Designing a Minibinder for a Nitrosomonadales Carrier Domain-Containing Protein

The binder covers a largely helical face of a carrier domain-containing protein from Nitrosomonadales, where exposed hydrophobic side chains lie among acidic ones and next to a loop. It is a 94-residue minibinder that meets this surface with two helices. All structures here are computed, and every effect on binding is a prediction, not a measurement.

Target sequence: MTSFDYIRQVLIDKYEIEADVITSEATFENLGLDSLTMVELMFDVSEKYGIEIPTDRLDFKTLGEVVVLIDDMLNAQNI

Starting binder: SLQREAVRLFLDGAEVLRRRLIAAGAEAGGNREEYQRLAREFLAKLREKRDRLRSHPFDSEEEARRVAEEAYDEAEEDFEEFIRRFREVLERNQ

The two are predicted to dock like this:
Amino acid sequence: MTSFDYIRQVLIDKYEIEADVITSEATFENLGLDSLTMVELMFDVSEKYGIEIPTDRLDFKTLGEVVVLIDDMLNAQNI
Amino acid sequence: SLQREAVRLFLDGAEVLRRRLIAAGAEAGGNREEYQRLAREFLAKLREKRDRLRSHPFDSEEEARRVAEEAYDEAEEDFEEFIRRFREVLERNQ
């Protein structure tokens, strides 16, 4: 399961976002999510993948940007 | 709306606390599980404050700013408590 698929499922299950609006290009503003929900999502990701959230790369606008960050961090861990 | 503005002001101010919370996680080491629990307790308190601002019947823009600032001051106190508890965890497992 890709990191995008995981995040999409969390948004559907935990944050009750309609599945058909969840795309890589979707902005968190358009999804109705705020910066606090973003941090909560990053903690969910951290628990799932065992990665540390970087302190200087938390300024995301789109879901795709979060996915790229996660994939970059997983690649750095050779996973 | 005044509610949306108050929430935005609160969350913008709390961004510093959010960044510090995540930075503390880099020091968790073998205490990651305890860090996560303490951090989620803090985030839940931020969520409660955000939700209060969302439903508060503000009379003016000045009131919205003042109440949002008061919520931020409370969040700072909550964050200081998170730091104290997390430091105790680190000292226990040194």
């Amino acid at each position: 399961m890709t990191s995008f698929d995981y995040i999409r499922q969390v948004l559907i299950d935990k944050y009750e976002i309609e599945a058909d609006v969840i795309t890589s290009e979707a902005t968190f503003e358009n999804l109705g999510l705020d910066s606090l929900t973003m941090v909560e999502l990053m903690f969910d990701v951290s628990e799932k993948y065992g990665i540390e959230i970087p302190t200087d790369r938390l300024d995301f606008k789109t879901l795709g940007e979060v996915v790229v960050l996660i994939d970059d961090m997983l690649n750095a861990q050779n996973i | 709306s005044l509610q949306r503005e108050a929430v935005r002001l609160f969350l913008d101010g709390a961004e510093v606390l959010r960044r510090r919370l995540i930075a503390a996680g880099a020091e968790a080491g073998g205490n990651r599980e305890e860090y996560q629990r303490l951090a989620r307790e803090f985030l839940a308190k931020l969520r409660e404050k955000r939700d209060r601002l969302r439903s508060h019947p503000f009379d003016s823009e000045e009131e919205a700013r003042r109440v949002a600032e008061e919520a931020y001051d409370e969040a700072e106190e909550d964050f200081e408590e998170f730091i104290r508890r997390f430091r105790e965890v680190l000292e226990r497992n040194q």

Each candidate makes substitutions in the baseline, the best binder so far, and is compared with it.

(1) L11Q/A26R scores far below the baseline. Leu11, on the binder's first helix, originally rests against target Asp34, while Ala26 grazes target Glu52. The candidate cannot be placed reliably, so its contacts do not explain the loss.

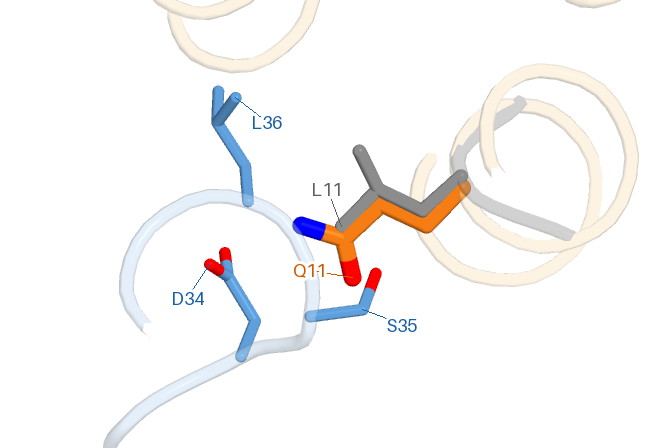
L11Q, superposed on the earlier pose near target Asp34, Ser35 and Leu36, with the old side chain gray, the new one orange and target residues blue. Here and below, any dashes link polar atoms that lie close in one sampled model; the text counts only contacts that most of the models share.

(2) Q36E/R54K, on the second helix, ranks worse. Glu36 retains the hydrogen bond to target Ser46 but brings a negative charge close to target Glu47. The shorter Lys54 loses arginine's salt bridge to target Asp34. Either change could be costly on this acidic surface.

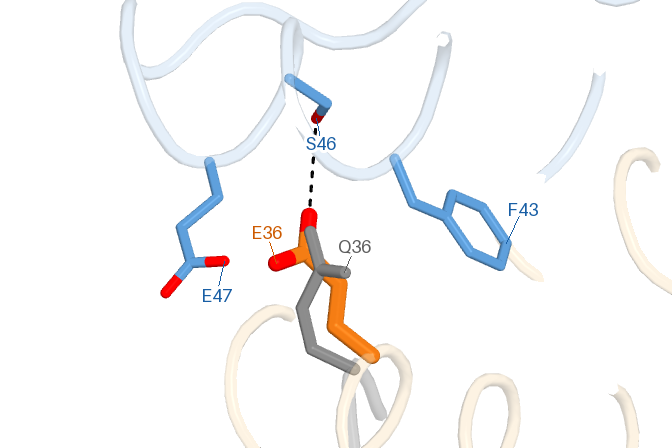
Q36E beside target Phe43, Ser46 and Glu47.

(3) R18K/R40K/R47G scores level with the baseline and is not kept. Lys18 still touches target Val39 and adds a hydrogen bond to Ser35. Lys40 preserves the packing on target Phe43 and the salt bridges to Asp44 and Glu47. Gly47 gives up the bridge to target Glu40, which appears dispensable in this combination.

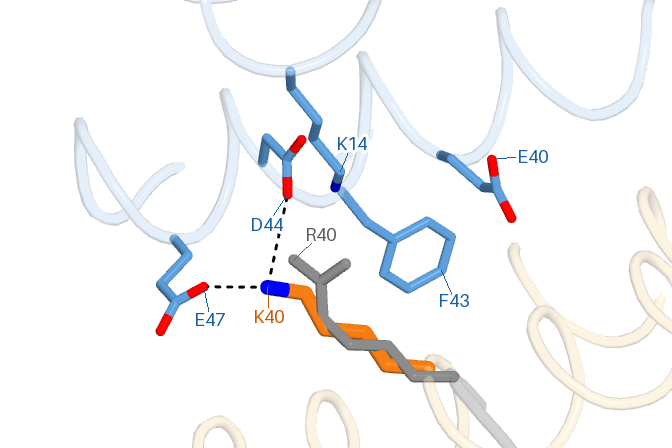
R40K with target Phe43, Asp44 and Glu47.

(4) R18F/L21F/L43V leaves the ranking essentially unchanged, and the baseline stays. Phe18 spreads from target Val39 onto Ser35 and Leu36, and Phe21 covers target Val39 as well as Phe43. The smaller Val43 trades those two target residues for Glu40, so added and lost packing may cancel.

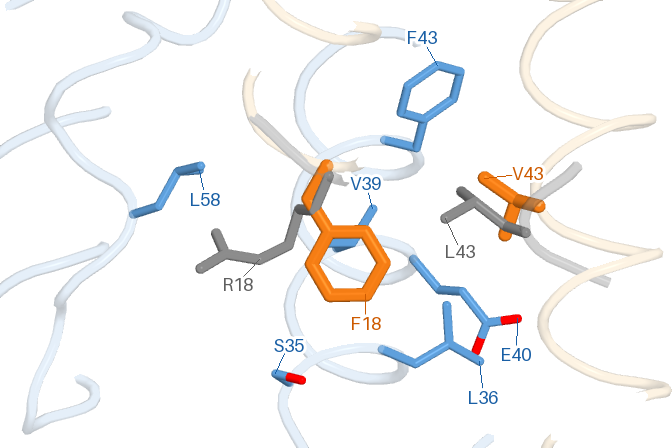
L43V and R18F among target Ser35, Leu36, Val39, Glu40 and Phe43.

(5) L11H/R40Q brings a large predicted loss. It replaces the leucine against target Asp34, and neutral glutamine cannot reproduce arginine's salt bridges to target Asp44 and Glu47. No dependable pose emerges to distinguish the two effects.

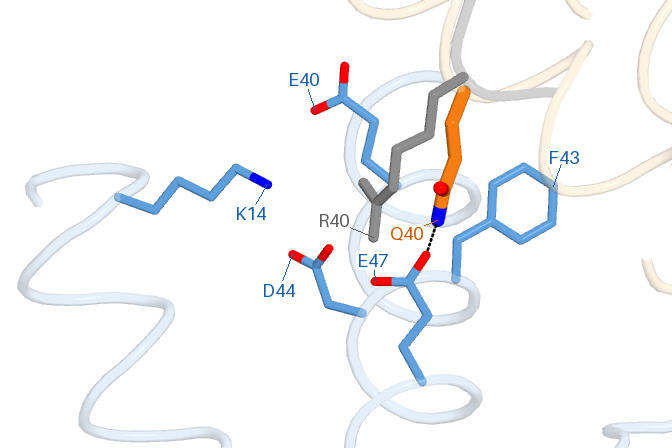
R40Q near target Phe43, Asp44 and Glu47.

(6) I22F/Q36F/R40Y ranks about the same and is set aside. Phe22 shifts from target Ile53 and Thr55 to Val39 and Phe43, retaining Leu58. Phe36 packs well but cannot hydrogen-bond to target Ser46. Tyr40 replaces the salt bridges to target Asp44 and Glu47 with hydrogen bonds, suggesting that a positive charge is optional here.

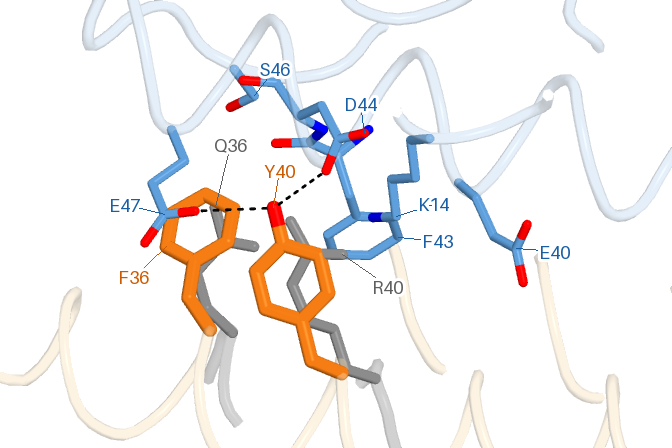
R40Y and Q36F facing target Phe43, Asp44, Ser46 and Glu47.

(7) With L11F/Y35D/A39S, the modelled interaction gets much weaker. Binder Tyr35 and Ala39 both lie against target Phe43 in the baseline, and a carboxylate and a hydroxyl plausibly suit that ring poorly. Position 11 also grows bulkier, however, and the pose is too uncertain to assign a cause.

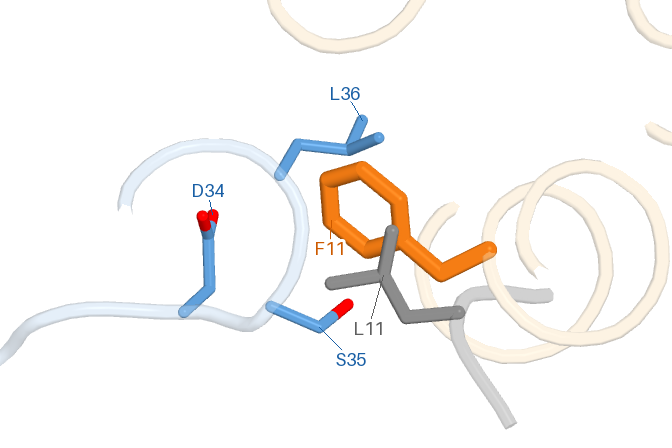
L11F near target Asp34, Ser35 and Leu36.

(8) R40A/L43F ranks far worse, again without a credible pose. Alanine cannot reach the acidic partners of binder Arg40, while phenylalanine may crowd the space where binder Leu43 meets target Val39 and Phe43.

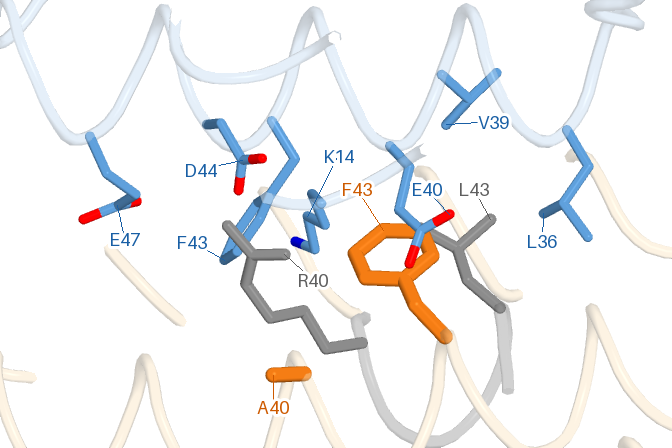
L43F and R40A around target Val39, Phe43, Asp44 and Glu47.

(9) A39G/R40Y gives a predicted gain and becomes the baseline. Tyr40 packs on target Phe43 and hydrogen-bonds to Asp44 and Glu47, without arginine's like-charge approach to target Lys14. Gly39 retains only faint contact with Phe43, and binder Arg32 loses its bond to target Ser46. Glycine may make room for the rings, but candidate 6 also has Tyr40 and shows no gain, so neither substitution can be credited alone.

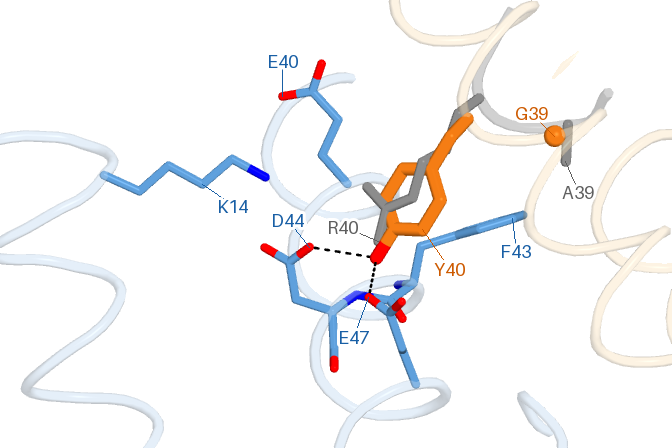
R40Y and A39G with target Lys14, Phe43, Asp44 and Glu47.

(10) L21Q/I22T/R54E scores well below the new baseline, a large loss. Gln21 still meets target Phe43, but Thr22 only brushes Thr55, whereas isoleucine packs on target Val39, Ile53, Thr55 and Leu58. Glu54 reverses the charge that pairs with target Asp34 and loses the contact. Hydrophobic coverage and charge pairing probably both suffer.

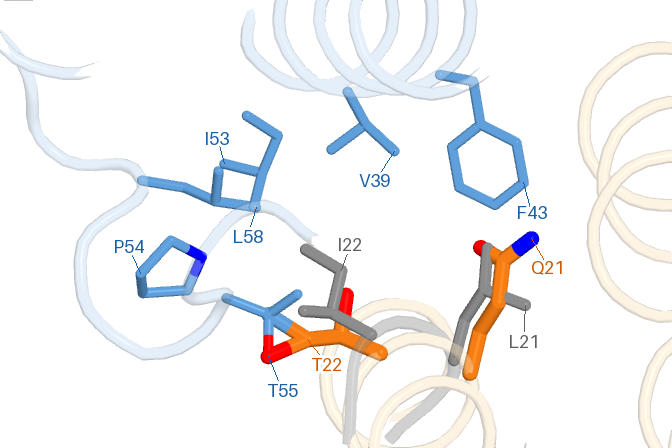
I22T and L21Q beside target Val39, Phe43, Ile53, Thr55 and Leu58.

(11) I22L/A26R/Q36H ranks better and is carried forward. His36 keeps the hydrogen bond to target Ser46, adds one to the backbone of Glu47, and packs against both residues and Phe43. Binder Arg32 also bonds to target Ser46 and the Ile51 backbone. Leu22 retains only target Leu58, and Arg26 scarcely reaches Glu52. Histidine's polar ring is thus the likeliest contributor, though it is not tested alone.

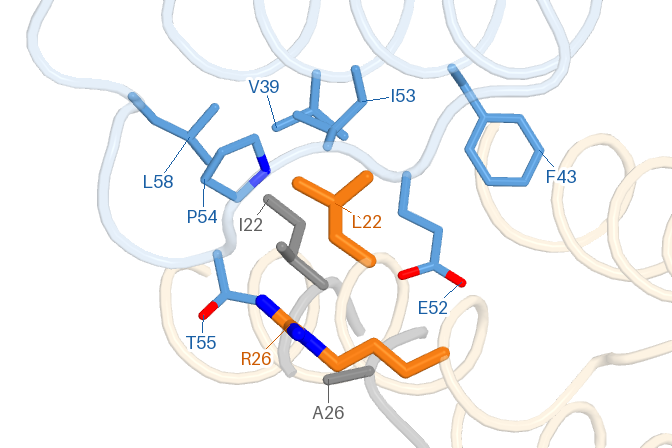
I22L and A26R along target Glu52, Ile53, Thr55 and Leu58.

(12) The modelled interaction becomes far weaker with L11Y/H36S, and no reliable pose remains. Serine is probably too small to reproduce histidine's contacts with target Phe43, Ser46 and Glu47. Yet every replacement of binder Leu11 so far accompanies a large loss, making that position equally suspect.

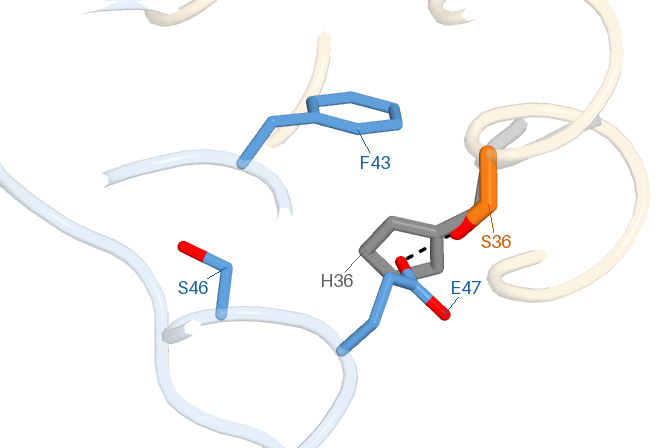
H36S near target Phe43, Ser46 and Glu47.

(13) A23R/G39F produces a large predicted loss. Arg23 finds no stable partner, where alanine lightly touches target Thr55. Phe39 packs on target Val39 and Phe43, and binder Arg26 gains a salt bridge to target Glu52. However, binder Leu21 leaves Phe43, and Arg32 loses its hydrogen bonds to the target. The added ring may be displacing its neighbours.

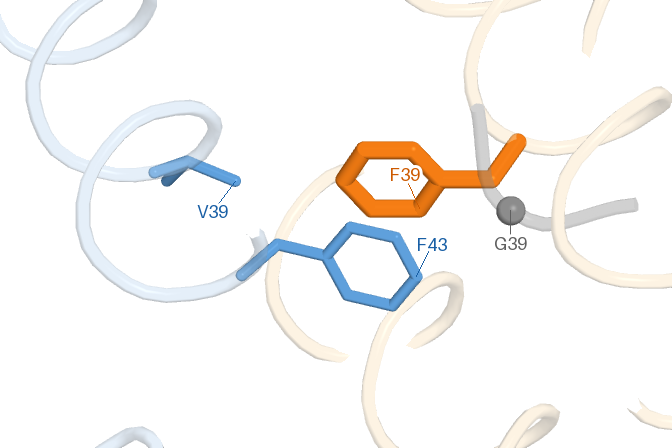
G39F against target Val39 and Phe43.

(14) Y40N/L46K/R47K scores far below the baseline, and the binder adopts a different pose. Asn40 lies on target Leu36, abandoning tyrosine's contacts with Phe43, Asp44 and Glu47. Lys46 moves from target Leu36 to Glu40 and Phe43, while Lys47 switches its salt bridge from target Glu40 to Glu52. These new pairings apparently do not compensate for the original fit.

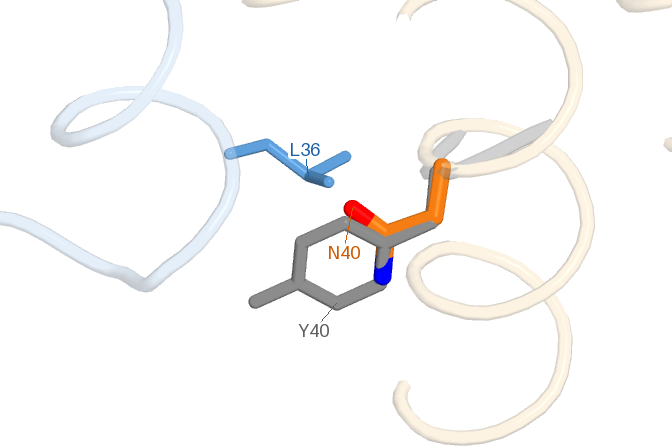
Y40N near target Leu36, with the old binder superposed on the new pose.

(15) H36L/L46F ranks much worse. Binder Leu36 keeps only the packing on target Phe43, having no polar atoms in its side chain for Ser46 or Glu47. Binder Arg18 and Arg32 also lose hydrogen bonds. Phe46 touches target Leu36 as leucine does, but its bulk may contribute, especially since candidate 6 tolerates a nonpolar residue at 36.

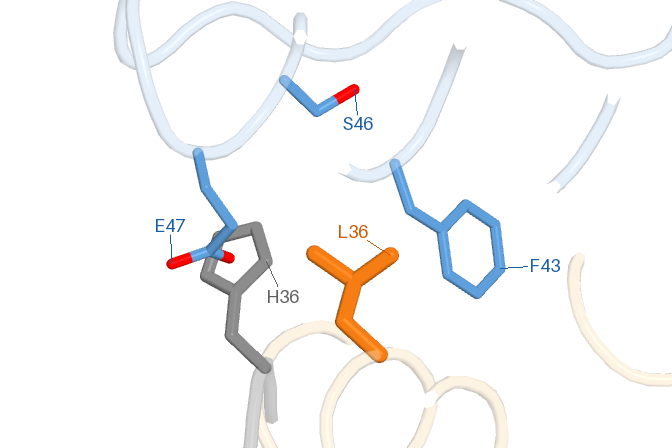
H36L beside target Phe43, Ser46 and Glu47.

(16) With R18M/R19I the modelled interaction gets stronger, and this candidate becomes the baseline. Met18 gives up a hydrogen bond to target Ser35, keeps the packing on Ser35, Leu36 and Val39, and reaches Leu58. Ile19 exchanges a bond to the target's Thr55 backbone for packing on Asp56 and Leu58. Binder Glu15 and Leu22 gain contact with target Leu58 and Met42, respectively. Better burial of this hydrophobic patch plausibly outweighs the lost hydrogen bonds, including those of binder Arg32.

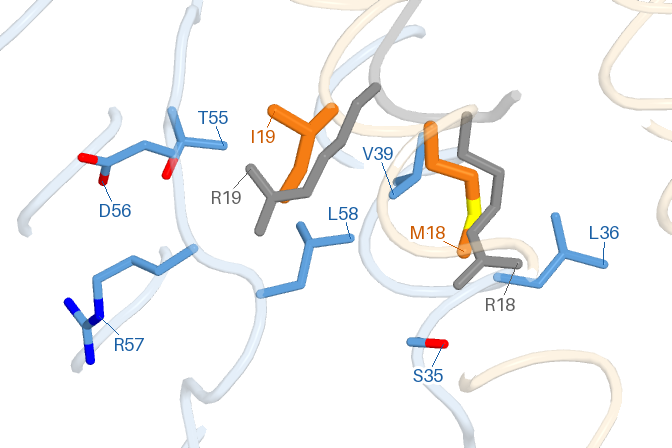
R18M and R19I among target Ser35, Leu36, Val39, Asp56 and Leu58.

(17) H36Y/L46Y scores below the baseline. Tyr36 packs and bonds around target Ser46 but loses the bond to the Glu47 backbone, while Tyr46 stays on target Leu36. Binder Glu15 and Met18 both leave target Leu58, suggesting that the larger rings shift the interface.

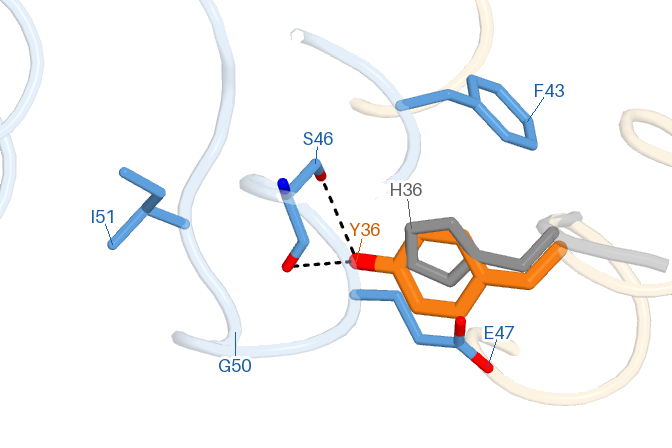
H36Y with target Phe43, Ser46 and Glu47.

(18) Y35V/R54N yields a large predicted loss and no trustworthy pose. Valine removes the aromatic ring that meets target Phe43, and asparagine removes a charge paired with target Asp34. Their separate costs are unresolved.

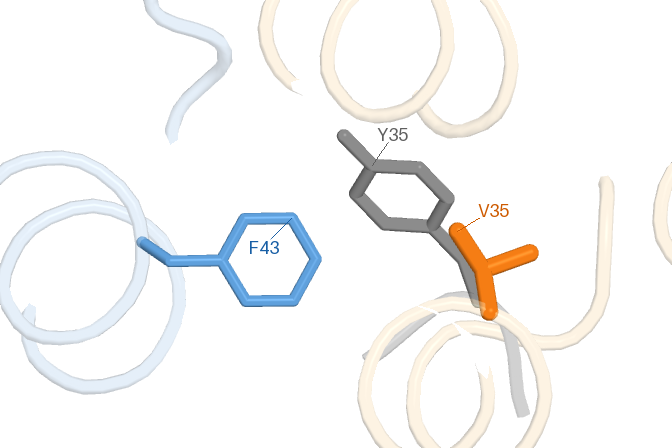
Y35V, superposed on the earlier pose, near target Phe43.

Candidate 16 is the best design overall. It carries R18M/R19I/I22L/A26R/Q36H/A39G/R40Y, ranks far better than the starting binder, and has a confidently predicted interface.

Final binder: SLQREAVRLFLDGAEVLMIRLLAAGREAGGNREEYHRLGYEFLAKLREKRDRLRSHPFDSEEEARRVAEEAYDEAEEDFEEFIRRFREVLERNQ

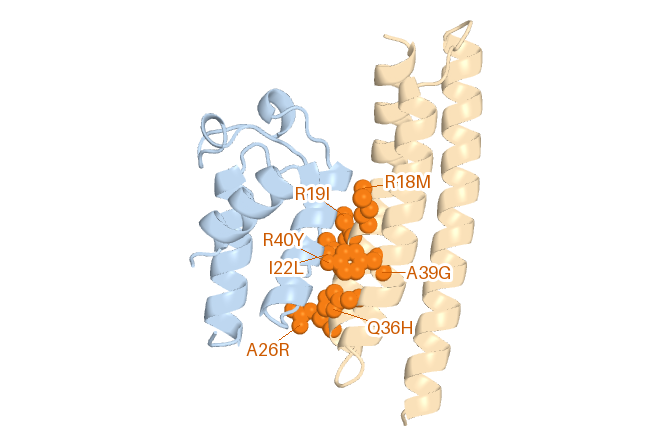
The final complex, with the target pale blue, the binder pale orange and side chains that differ from the start as orange spheres.

Because substitutions are always combined, the preferences at individual positions remain inferences. The predictions favor surrounding target Phe43 with binder Leu21, Tyr35, His36, Tyr40 and Leu43, while keeping position 39 very small. Histidine at 36 combines packing with hydrogen bonds to target Ser46 and Glu47. Position 40 appears to need a long side chain that bonds to target Asp44 and Glu47: tyrosine, arginine or lysine. Nonpolar residues at binder positions 18, 19 and 22 suit the patch formed by target Leu36, Val39, Met42 and Leu58.

Around target Asp34 and Leu36, the predictions favor retaining binder Leu11, Leu46 and Arg54, whose replacements all accompany losses; binder Arg50 supplies another salt bridge there but is untested. They disfavor acidic residues facing the target's carboxylates, loss of the ring at 35, bulky rings at 39 or 46, and shorter side chains at 40 that cannot reach the acidic pair.